# Reviewing a helical minibinder against an Fe-S cluster protein

The binder covers an arginine-rich surface of an Fe-S cluster protein from the bacterial candidate phyla. Helices, loops and a short piece of strand make up the site, which also exposes cysteines, aspartates, a tyrosine and a tryptophan. The binder has 65 residues and meets this surface with two helices.

Target sequence, possibly one domain of the protein: MTDEVMARAVSGPGSSTSRRGPLLYSDVIRERWRRPRFRGDLPGASAVAEDVNPLCGDRVRLMLALADDRVAGARFVGDSCAICTASADVVAELVVGRSRVEALTVDAADVLAVLQADIRPTRMRCVTLPLSVLAAALKGKR

Starting binder: MSREEAIEIFEEIIERFEEIEELYEFVVGNPGIGPEERRELLERIRRGLERVIRMFRRFLERLAQ

In silico complex, binder last:
Amino acid sequence: MTDEVMARAVSGPGSSTSRRGPLLYSDVIRERWRRPRFRGDLPGASAVAEDVNPLCGDRVRLMLALADDRVAGARFVGDSCAICTASADVVAELVVGRSRVEALTVDAADVLAVLQADIRPTRMRCVTLPLSVLAAALKGKR
Amino acid sequence: MSREEAIEIFEEIIERFEEIEELYEFVVGNPGIGPEERRELLERIRRGLERVIRMFRRFLERLAQ
């Protein structure tokens, strides 16, 4: 048993295993997945949307409180993989304080920059599901 | 379904099991986390398993075609 084996598997350049190095389990993804800051209900939300990825069953519901055309608060709930959970948490964080137009400019590159991860193409849908839910929530408010 | 497509689906299933395993290891390795946080993590493990089972069932359905 060695402690460095675990550290290498979940951190940095020393982790060269093919299946999960830093690309999927970045420290940021792990932290947000384990302790999301924006998970929970938002009673009185004025913009809400939900979607499910039919291939895997990942589900995200995003709730926004809009005040004077700005996102005054954001929360999400759902059942999803680590990548999708972390992405939803980042999306909620990035949109608070923005106007509707500014919030709609949040894209996958913005989310990935915060997650500090380069996600396989076949898992990119985990990153983008919360963004599509965001767009649906904001476009339904007019 | 192509062999390459099946391998990709199976690789994702493995990755999702590994996520669940990591979450489980965190719960057992951190006895000091609060009871609400522990309960939430255990529920997320349970729901993660449900989603992996769903993916397996869909995979098997595609193989039977």
């Amino acid at each position: 048993m060695t402690d460095e084996v675990m550290a290498r598997a979940v951190s940095g350049p020393g982790s060269s295993t093919s299946r999960r190095g830093p690309l999927l389990y970045s420290d940021v993804i792990r932290e947000r997945w384990r302790r999301p800051r924006f998970r929970g209900d938002l009673p009185g939300a004025s913009a809400v949307a939900e979607d499910v990825n039919p291939l895997c069953g990942d589900r995200v519901r995003l709730m926004l409180a809009l005040a004077d055309d700005r996102v005054a608060g954001a929360r999400f709930v759902g059942d999803s993989c680590a990548i999708c959970t972390a992405s939803a948490d980042v999306v909620a964080e990035l949109v608070v304080g923005r106007s509707r137009v500014e919030a709609l400019t949040v894209d996958a590159a913005d989310v990935l920059a915060v997650l500090q991860a380069d996600i396989r193409p076949t898992r990119m849908r985990c990153v983008t599901l919360p963004l599509s839910v965001l767009a649906a929530a904001l476009k339904g408010k007019r | 379904m192509s062999r390459e497509e099946a391998i990709e689906i199976f690789e994702e299933i493995i990755e999702r099991f590994e996520e669940i395993e990591e979450l489980y290891e965190f719960v057992v390795g951190n006895p000091g986390i609060g009871p609400e946080e522990r309960r939430e993590l255990l529920e997320r493990i349970r729901r993660g398993l449900e989603r992996v089972i769903r993916m397996f069932r869909r995979f098997l359905e595609r193989l039977a075609q």

Every structure and binding effect here comes from computation, and none from measurement. Each candidate makes one change to the parent sequence, meaning the best design up to that point, and is compared with it.

## The middle of helix 1 and the aspartate facing helix 2

The first candidate is E19->Y. The binder's E19 lies in helix 1 against target Y25, W33, C81 and A82, and hydrogen-bonds to the backbone of A82. The predicted call on E19->Y: far worse. The variant cannot be placed on the target with confidence, so its contacts are unknown. A bulky, neutral ring probably suits this enclosed spot poorly.

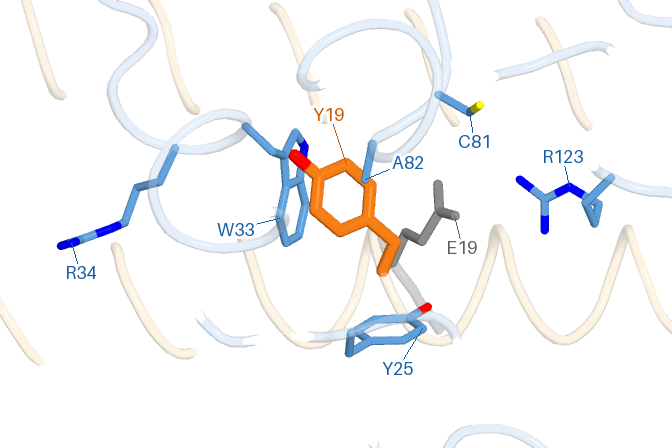
E19->Y laid onto the parent's pose near target Y25, W33, C81 and A82, with the old side chain gray, the new one orange and target residues blue. Each close-up shows one of several predicted models, with close polar atoms joined by dashes; the text counts only contacts that most of the models share.

E19->Q replaces the same glutamate, with its link to the target's A82 backbone, by an amide of similar size. Binding-wise, the variant is predicted to be impaired. Glutamine still touches target Y25, W33 and A82 and hydrogen-bonds to Y25, but loses C81 and the backbone bond. Since size is preserved, the carboxylate itself seems to matter.

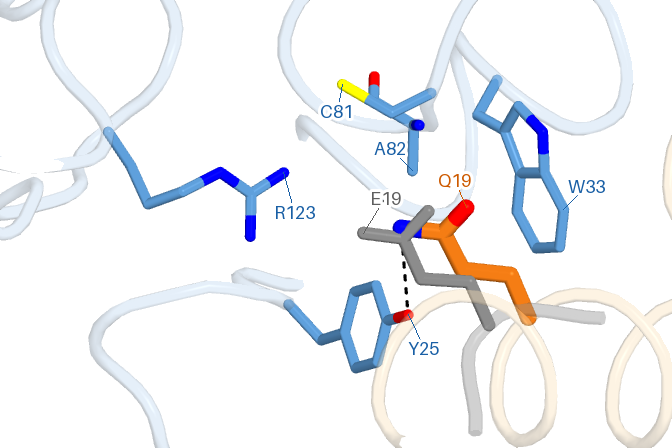
E19->Q with target Y25, W33, C81 and A82.

R47->N changes a helix 2 arginine that rests against target D79 and forms a salt bridge with it. For the binder carrying R47->N, the modelled association is favored over that of the parent sequence. Asparagine stays against D79 and makes a hydrogen bond instead. That exchange alone does not explain the gain, though shedding a positive charge may help against so many target arginines. N47 is carried forward.

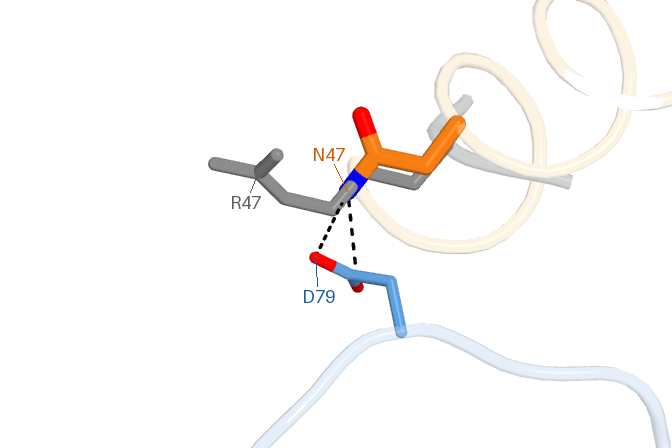
R47->N with target D79.

## The target's R120 to R125 stretch and its C56 loop

E12->D shortens a helix 1 glutamate that lies along target R123 and forms salt bridges with R123 and R125. If this change is applied, binding is expected to go down sharply. Aspartate keeps R123 but loses R125. The charge is the same, so the likely problem is reach: the carboxylate sits one carbon closer to the helix.

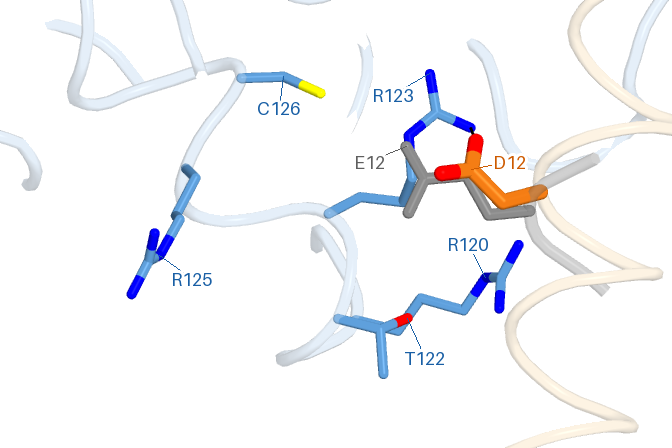
E12->D with target R123 and R125.

E15->N acts one helical turn along, where the binder's glutamate touches target L24 and pairs with R120 and R123. As I read the prediction, E15->N is a large loss for binding. Asparagine only grazes R123, and the binder's E8, E12 and R16 lose contacts too. The charged side chain probably helps hold this whole stretch of helix in place.

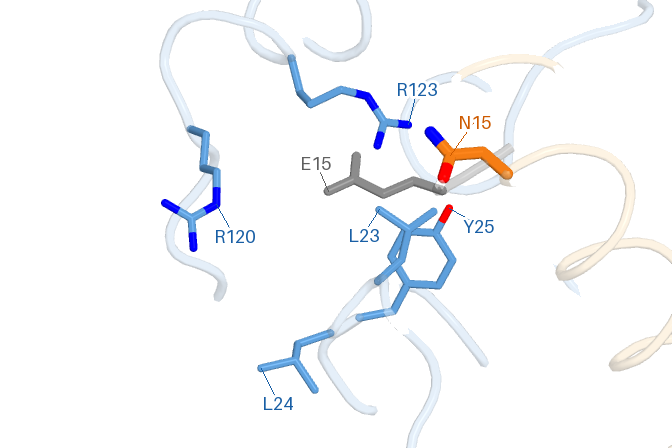
E15->N with target L24, R120 and R123.

M55->F alters a helix 2 methionine that touches target C56. The computed call on M55->F: better. Phenylalanine keeps C56 and also reaches the target's L55, plausibly because a broad, rigid ring covers more of this nonpolar loop. Elsewhere, the binder's F26 and E37 pick up target R34 and R35, while N47 lets go of D79. F55 joins N47 in the parent sequence.

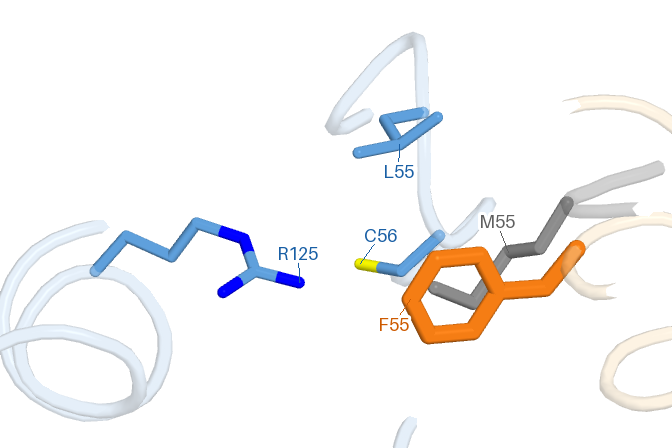
M55->F with target L55, C56 and R125.

E15->S puts a small hydroxyl side chain in place of the glutamate that spans target L24, R120 and R123. In binding terms, the variant is modelled as impaired. Serine hydrogen-bonds to R123 and, through its backbone, to target Y25. These bonds may soften the loss compared with asparagine, but apparently cannot replace the salt bridges.

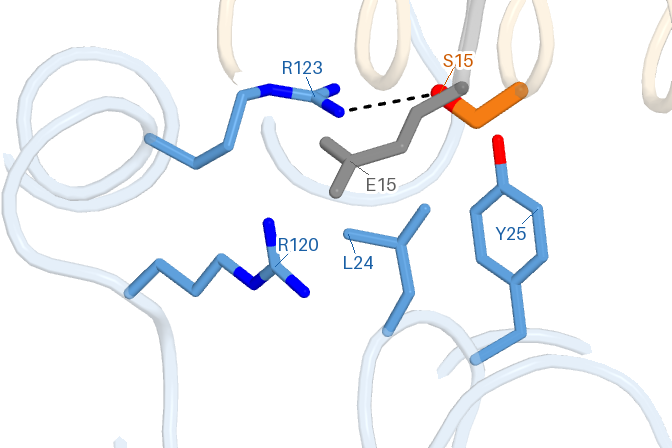
E15->S with target L24, Y25, R120 and R123.

R16->H changes a helix 1 arginine that lies against target C56 and C81 and forms a salt bridge with D58, despite the nearby positive charges of R123 and R125. With R16->H, the predicted association is strongly disfavored relative to the parent sequence. Histidine merely brushes C81 and R123, and the binder's R51 and F55 lose some packing. It is probably too short and too weakly charged to engage D58.

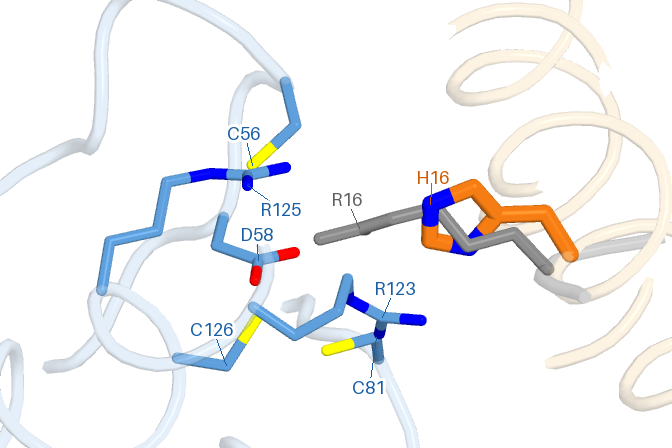
R16->H with target C56, D58, C81 and R123.

E12->L makes the binder's partner for target R123 and R125 nonpolar. With this change applied, computed binding goes down. Leucine finds no lasting contact, and the binder's E15 loses its salt bridge to target R120. Both replacements suggest a need for a long, acidic side chain, although the contacts do not explain why leucine costs less than aspartate.

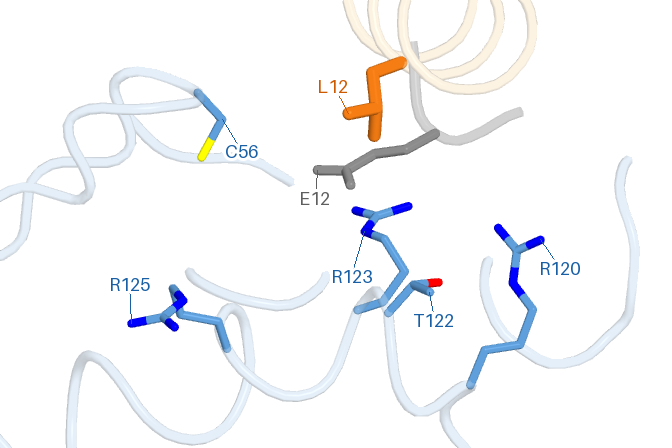
E12->L with target R120, R123 and R125.

F55->L removes the binder's ring from target L55 and C56 while keeping the position hydrophobic. The way I see it, F55->L is a predicted loss for binding. Leucine touches only C56, as methionine did, and the binder's R51 and R58 lose hydrogen bonds to the target backbone. Covering the target's L55 appears to take an aromatic ring's breadth.

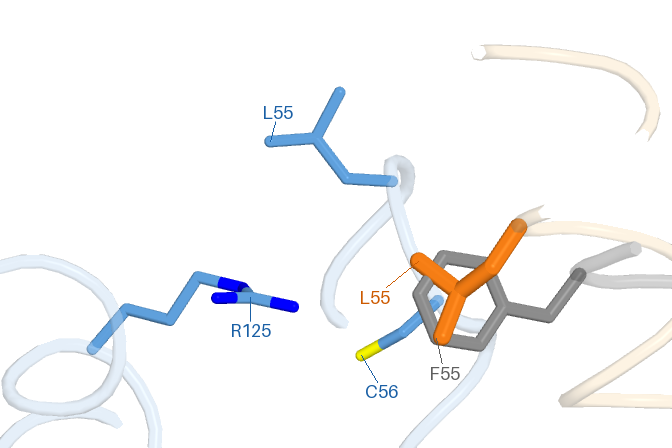
F55->L with target L55 and C56.

R16->Y places an aromatic side chain where the binder's arginine runs past target C56 and C81 to D58. The modelled call on R16->Y: far worse. Tyrosine meets C81 and R123 and hydrogen-bonds to R125, but the D58 salt bridge is gone and the binder moves on the target. The new contacts seem a poor substitute for that charge pair.

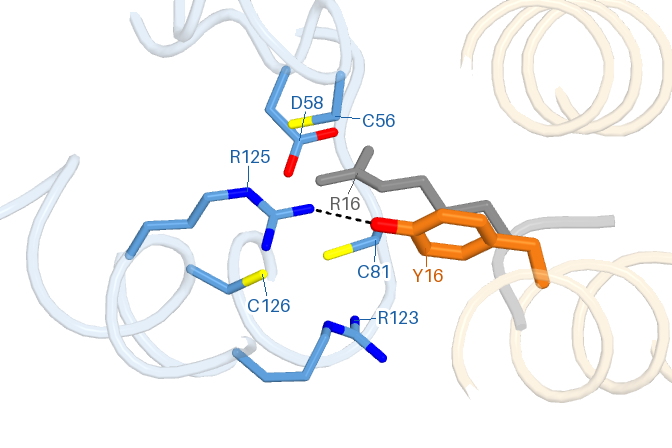
R16->Y with target D58, C81, R123 and R125.

R16->E reverses the charge of the binder residue lying between target D58 and the arginines R123 and R125. Binding-wise, this variant is computed to be severely impaired. Glutamate ends up near the like-charged D58, pairs with neither arginine and leaves the cysteines. The target's D58 apparently sets the charge preference here, however positive the wider surface is.

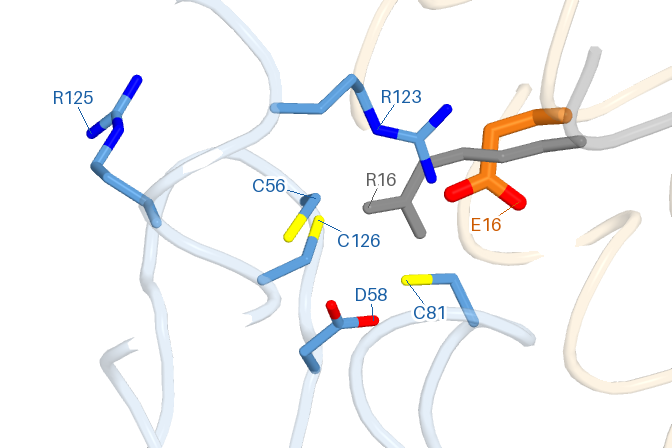
R16->E with target D58, R123 and R125.

## Around the target's W33 and R34, and the binder's loop

F26->M changes a helix 1 phenylalanine that rests on target R34. For the binder carrying F26->M, the predicted association is on par with that of the parent sequence. Methionine touches R34 as well, which suggests that a flexible nonpolar chain serves here about as well as a ring. The parent keeps F26.

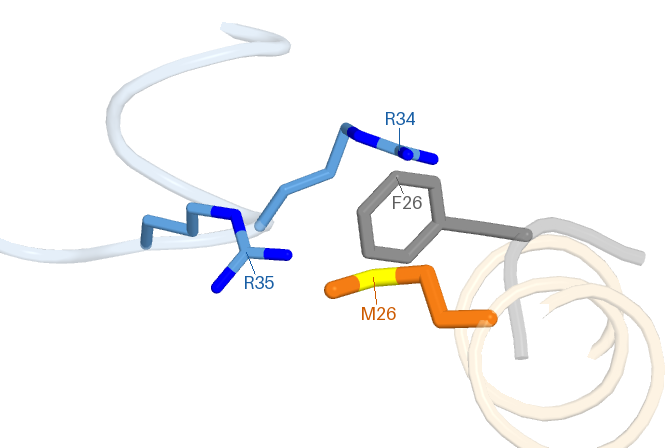
F26->M with target R34 and R35.

L23->V shortens a helix 1 leucine that sits against target W33. If L23->V is applied, binding is expected to fall steeply. Valine still touches W33, but the binder's R51 loses target G57 and its salt bridge to D58. The local contact does not explain so large an effect. Valine's branching near the backbone is less suited to a helix and may alter how the binder sits.

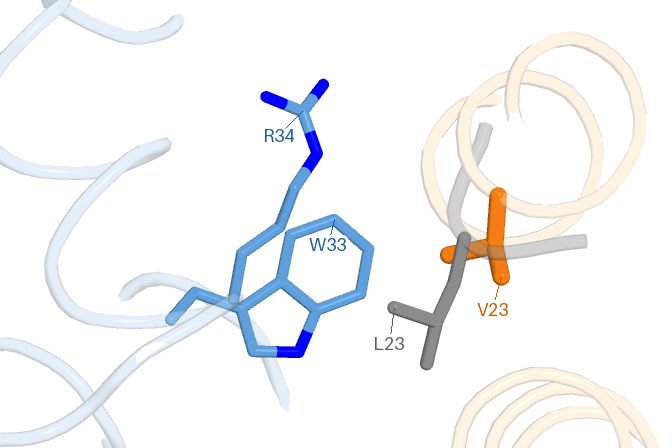
L23->V with target W33 and R34.

G32->E adds a side chain in the loop between the binder's helices, where glycine has no persistent contact with the target. My reading is that G32->E is a large predicted gain for binding. Glutamate stays clear of the target too. However, the binder's E19 gains a salt bridge to target R123 and a backbone hydrogen bond to W33 while losing C81, and L23 reaches target R34. The effect seems indirect, perhaps through long-range attraction to the arginines or a less flexible loop. E32 is carried forward with N47 and F55.

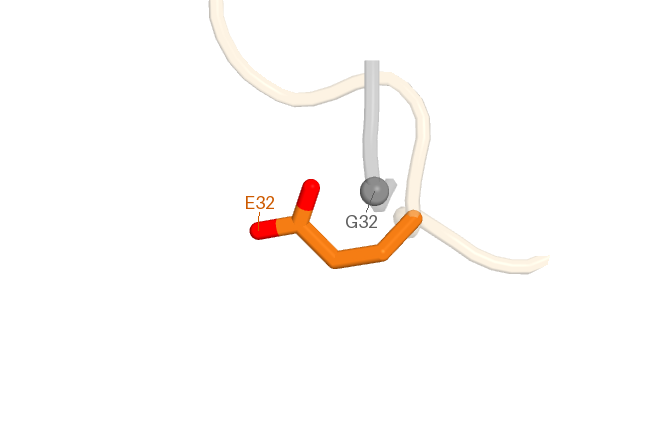
G32->E, with no target residue close enough to be drawn.

## The cysteine patch and its arginine border

R16->F swaps the binder's link to target D58, which also touches C56 and C81, for a nonpolar ring. The predicted call on R16->F: far worse. Phenylalanine contacts target C56, C81, R123 and C126, yet the binder settles in a different position, and its E8, E11 and E12 lose contacts. Like the other replacements here, it cannot pair with D58, and extra packing does not seem to compensate.

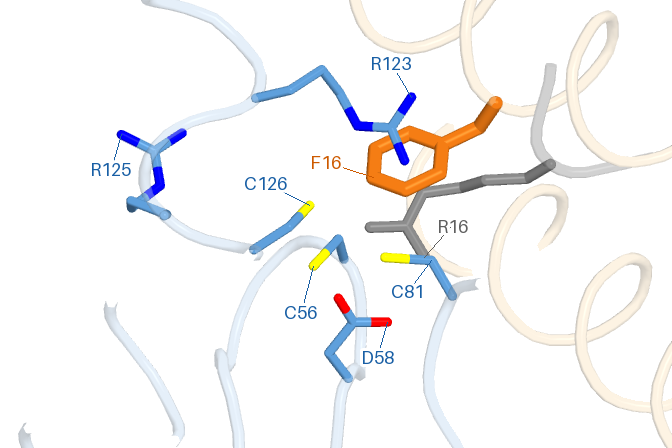
R16->F with target C56, D58, C81, R123 and C126.

F55->Y adds a hydroxyl to the binder ring covering target L55 and C56. As for binding, the variant is modelled as essentially unchanged. Tyrosine keeps that packing and hydrogen-bonds to target R125, while the binder's E12 loses its salt bridge to R123. The ring probably supplies the benefit, with no net return from the hydroxyl. F55 stays.

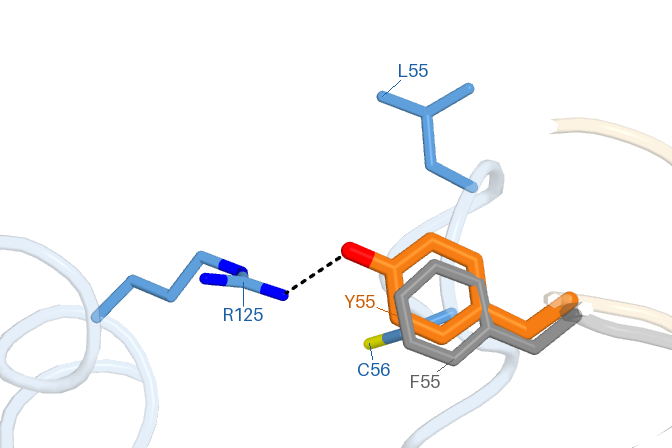
F55->Y with target L55, C56 and R125.

E15->M keeps a long side chain but removes the charge from the binder residue that touches target L24 and pairs with R120 and R123. With E15->M, the computed association is heavily disfavored relative to the parent sequence. Methionine touches only R123, and the binder's E8, E11 and E12 lose contacts. Together with asparagine and serine, this points to a need for negative charge that length alone cannot meet.

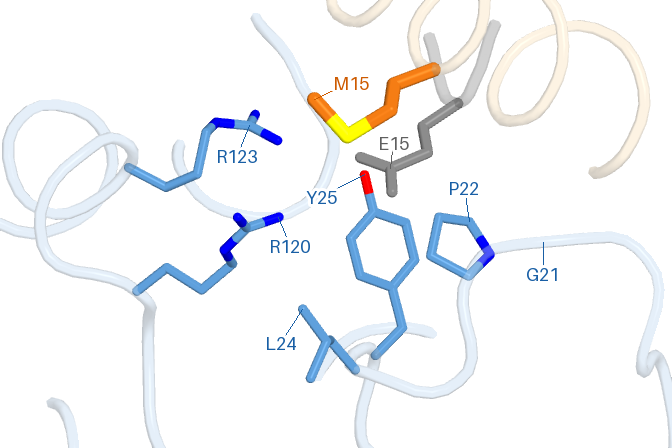
E15->M with target L24, R120 and R123.

## The resulting design and what the target favors

The best design carries R47->N, M55->F and G32->E. It is predicted to bind far better than the starting binder, with a confidently modelled interface.

Final binder: MSREEAIEIFEEIIERFEEIEELYEFVVGNPEIGPEERRELLERIRNGLERVIRFFRRFLERLAQ

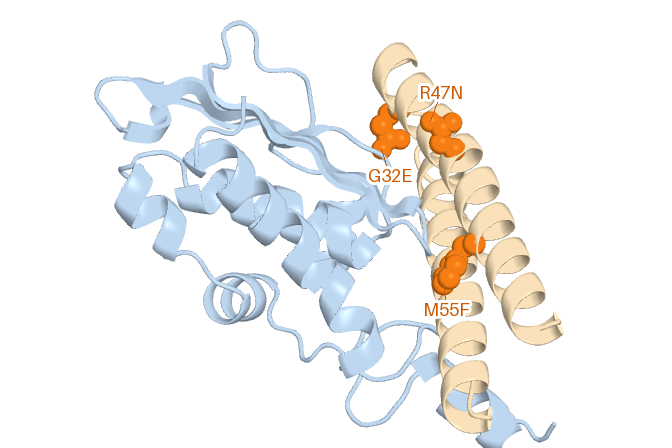
The whole final complex, with the target pale blue, the binder pale orange and the side chains that differ from the start as orange spheres.

The predictions favor keeping the core of helix 1. Binder positions 12 and 15 want glutamates, which reach the target's R120, R123 and R125. Position 19 wants a glutamate among target Y25, W33 and A82, and position 23 prefers leucine to valine against W33. Position 16 wants arginine, which passes the target's cysteines to pair with D58. In helix 2, the binder's R51 also pairs with D58, though it is never varied.

Elsewhere, the predictions favor phenylalanine or tyrosine at binder position 55, over target L55 and C56, asparagine over arginine at 47, and glutamate over glycine at loop position 32. Position 26 accepts methionine as readily as phenylalanine. They argue against shortening E12, removing the charge from E12, E15 or E19, and trading R16 for a ring or an acid, even when the replacement makes new contacts.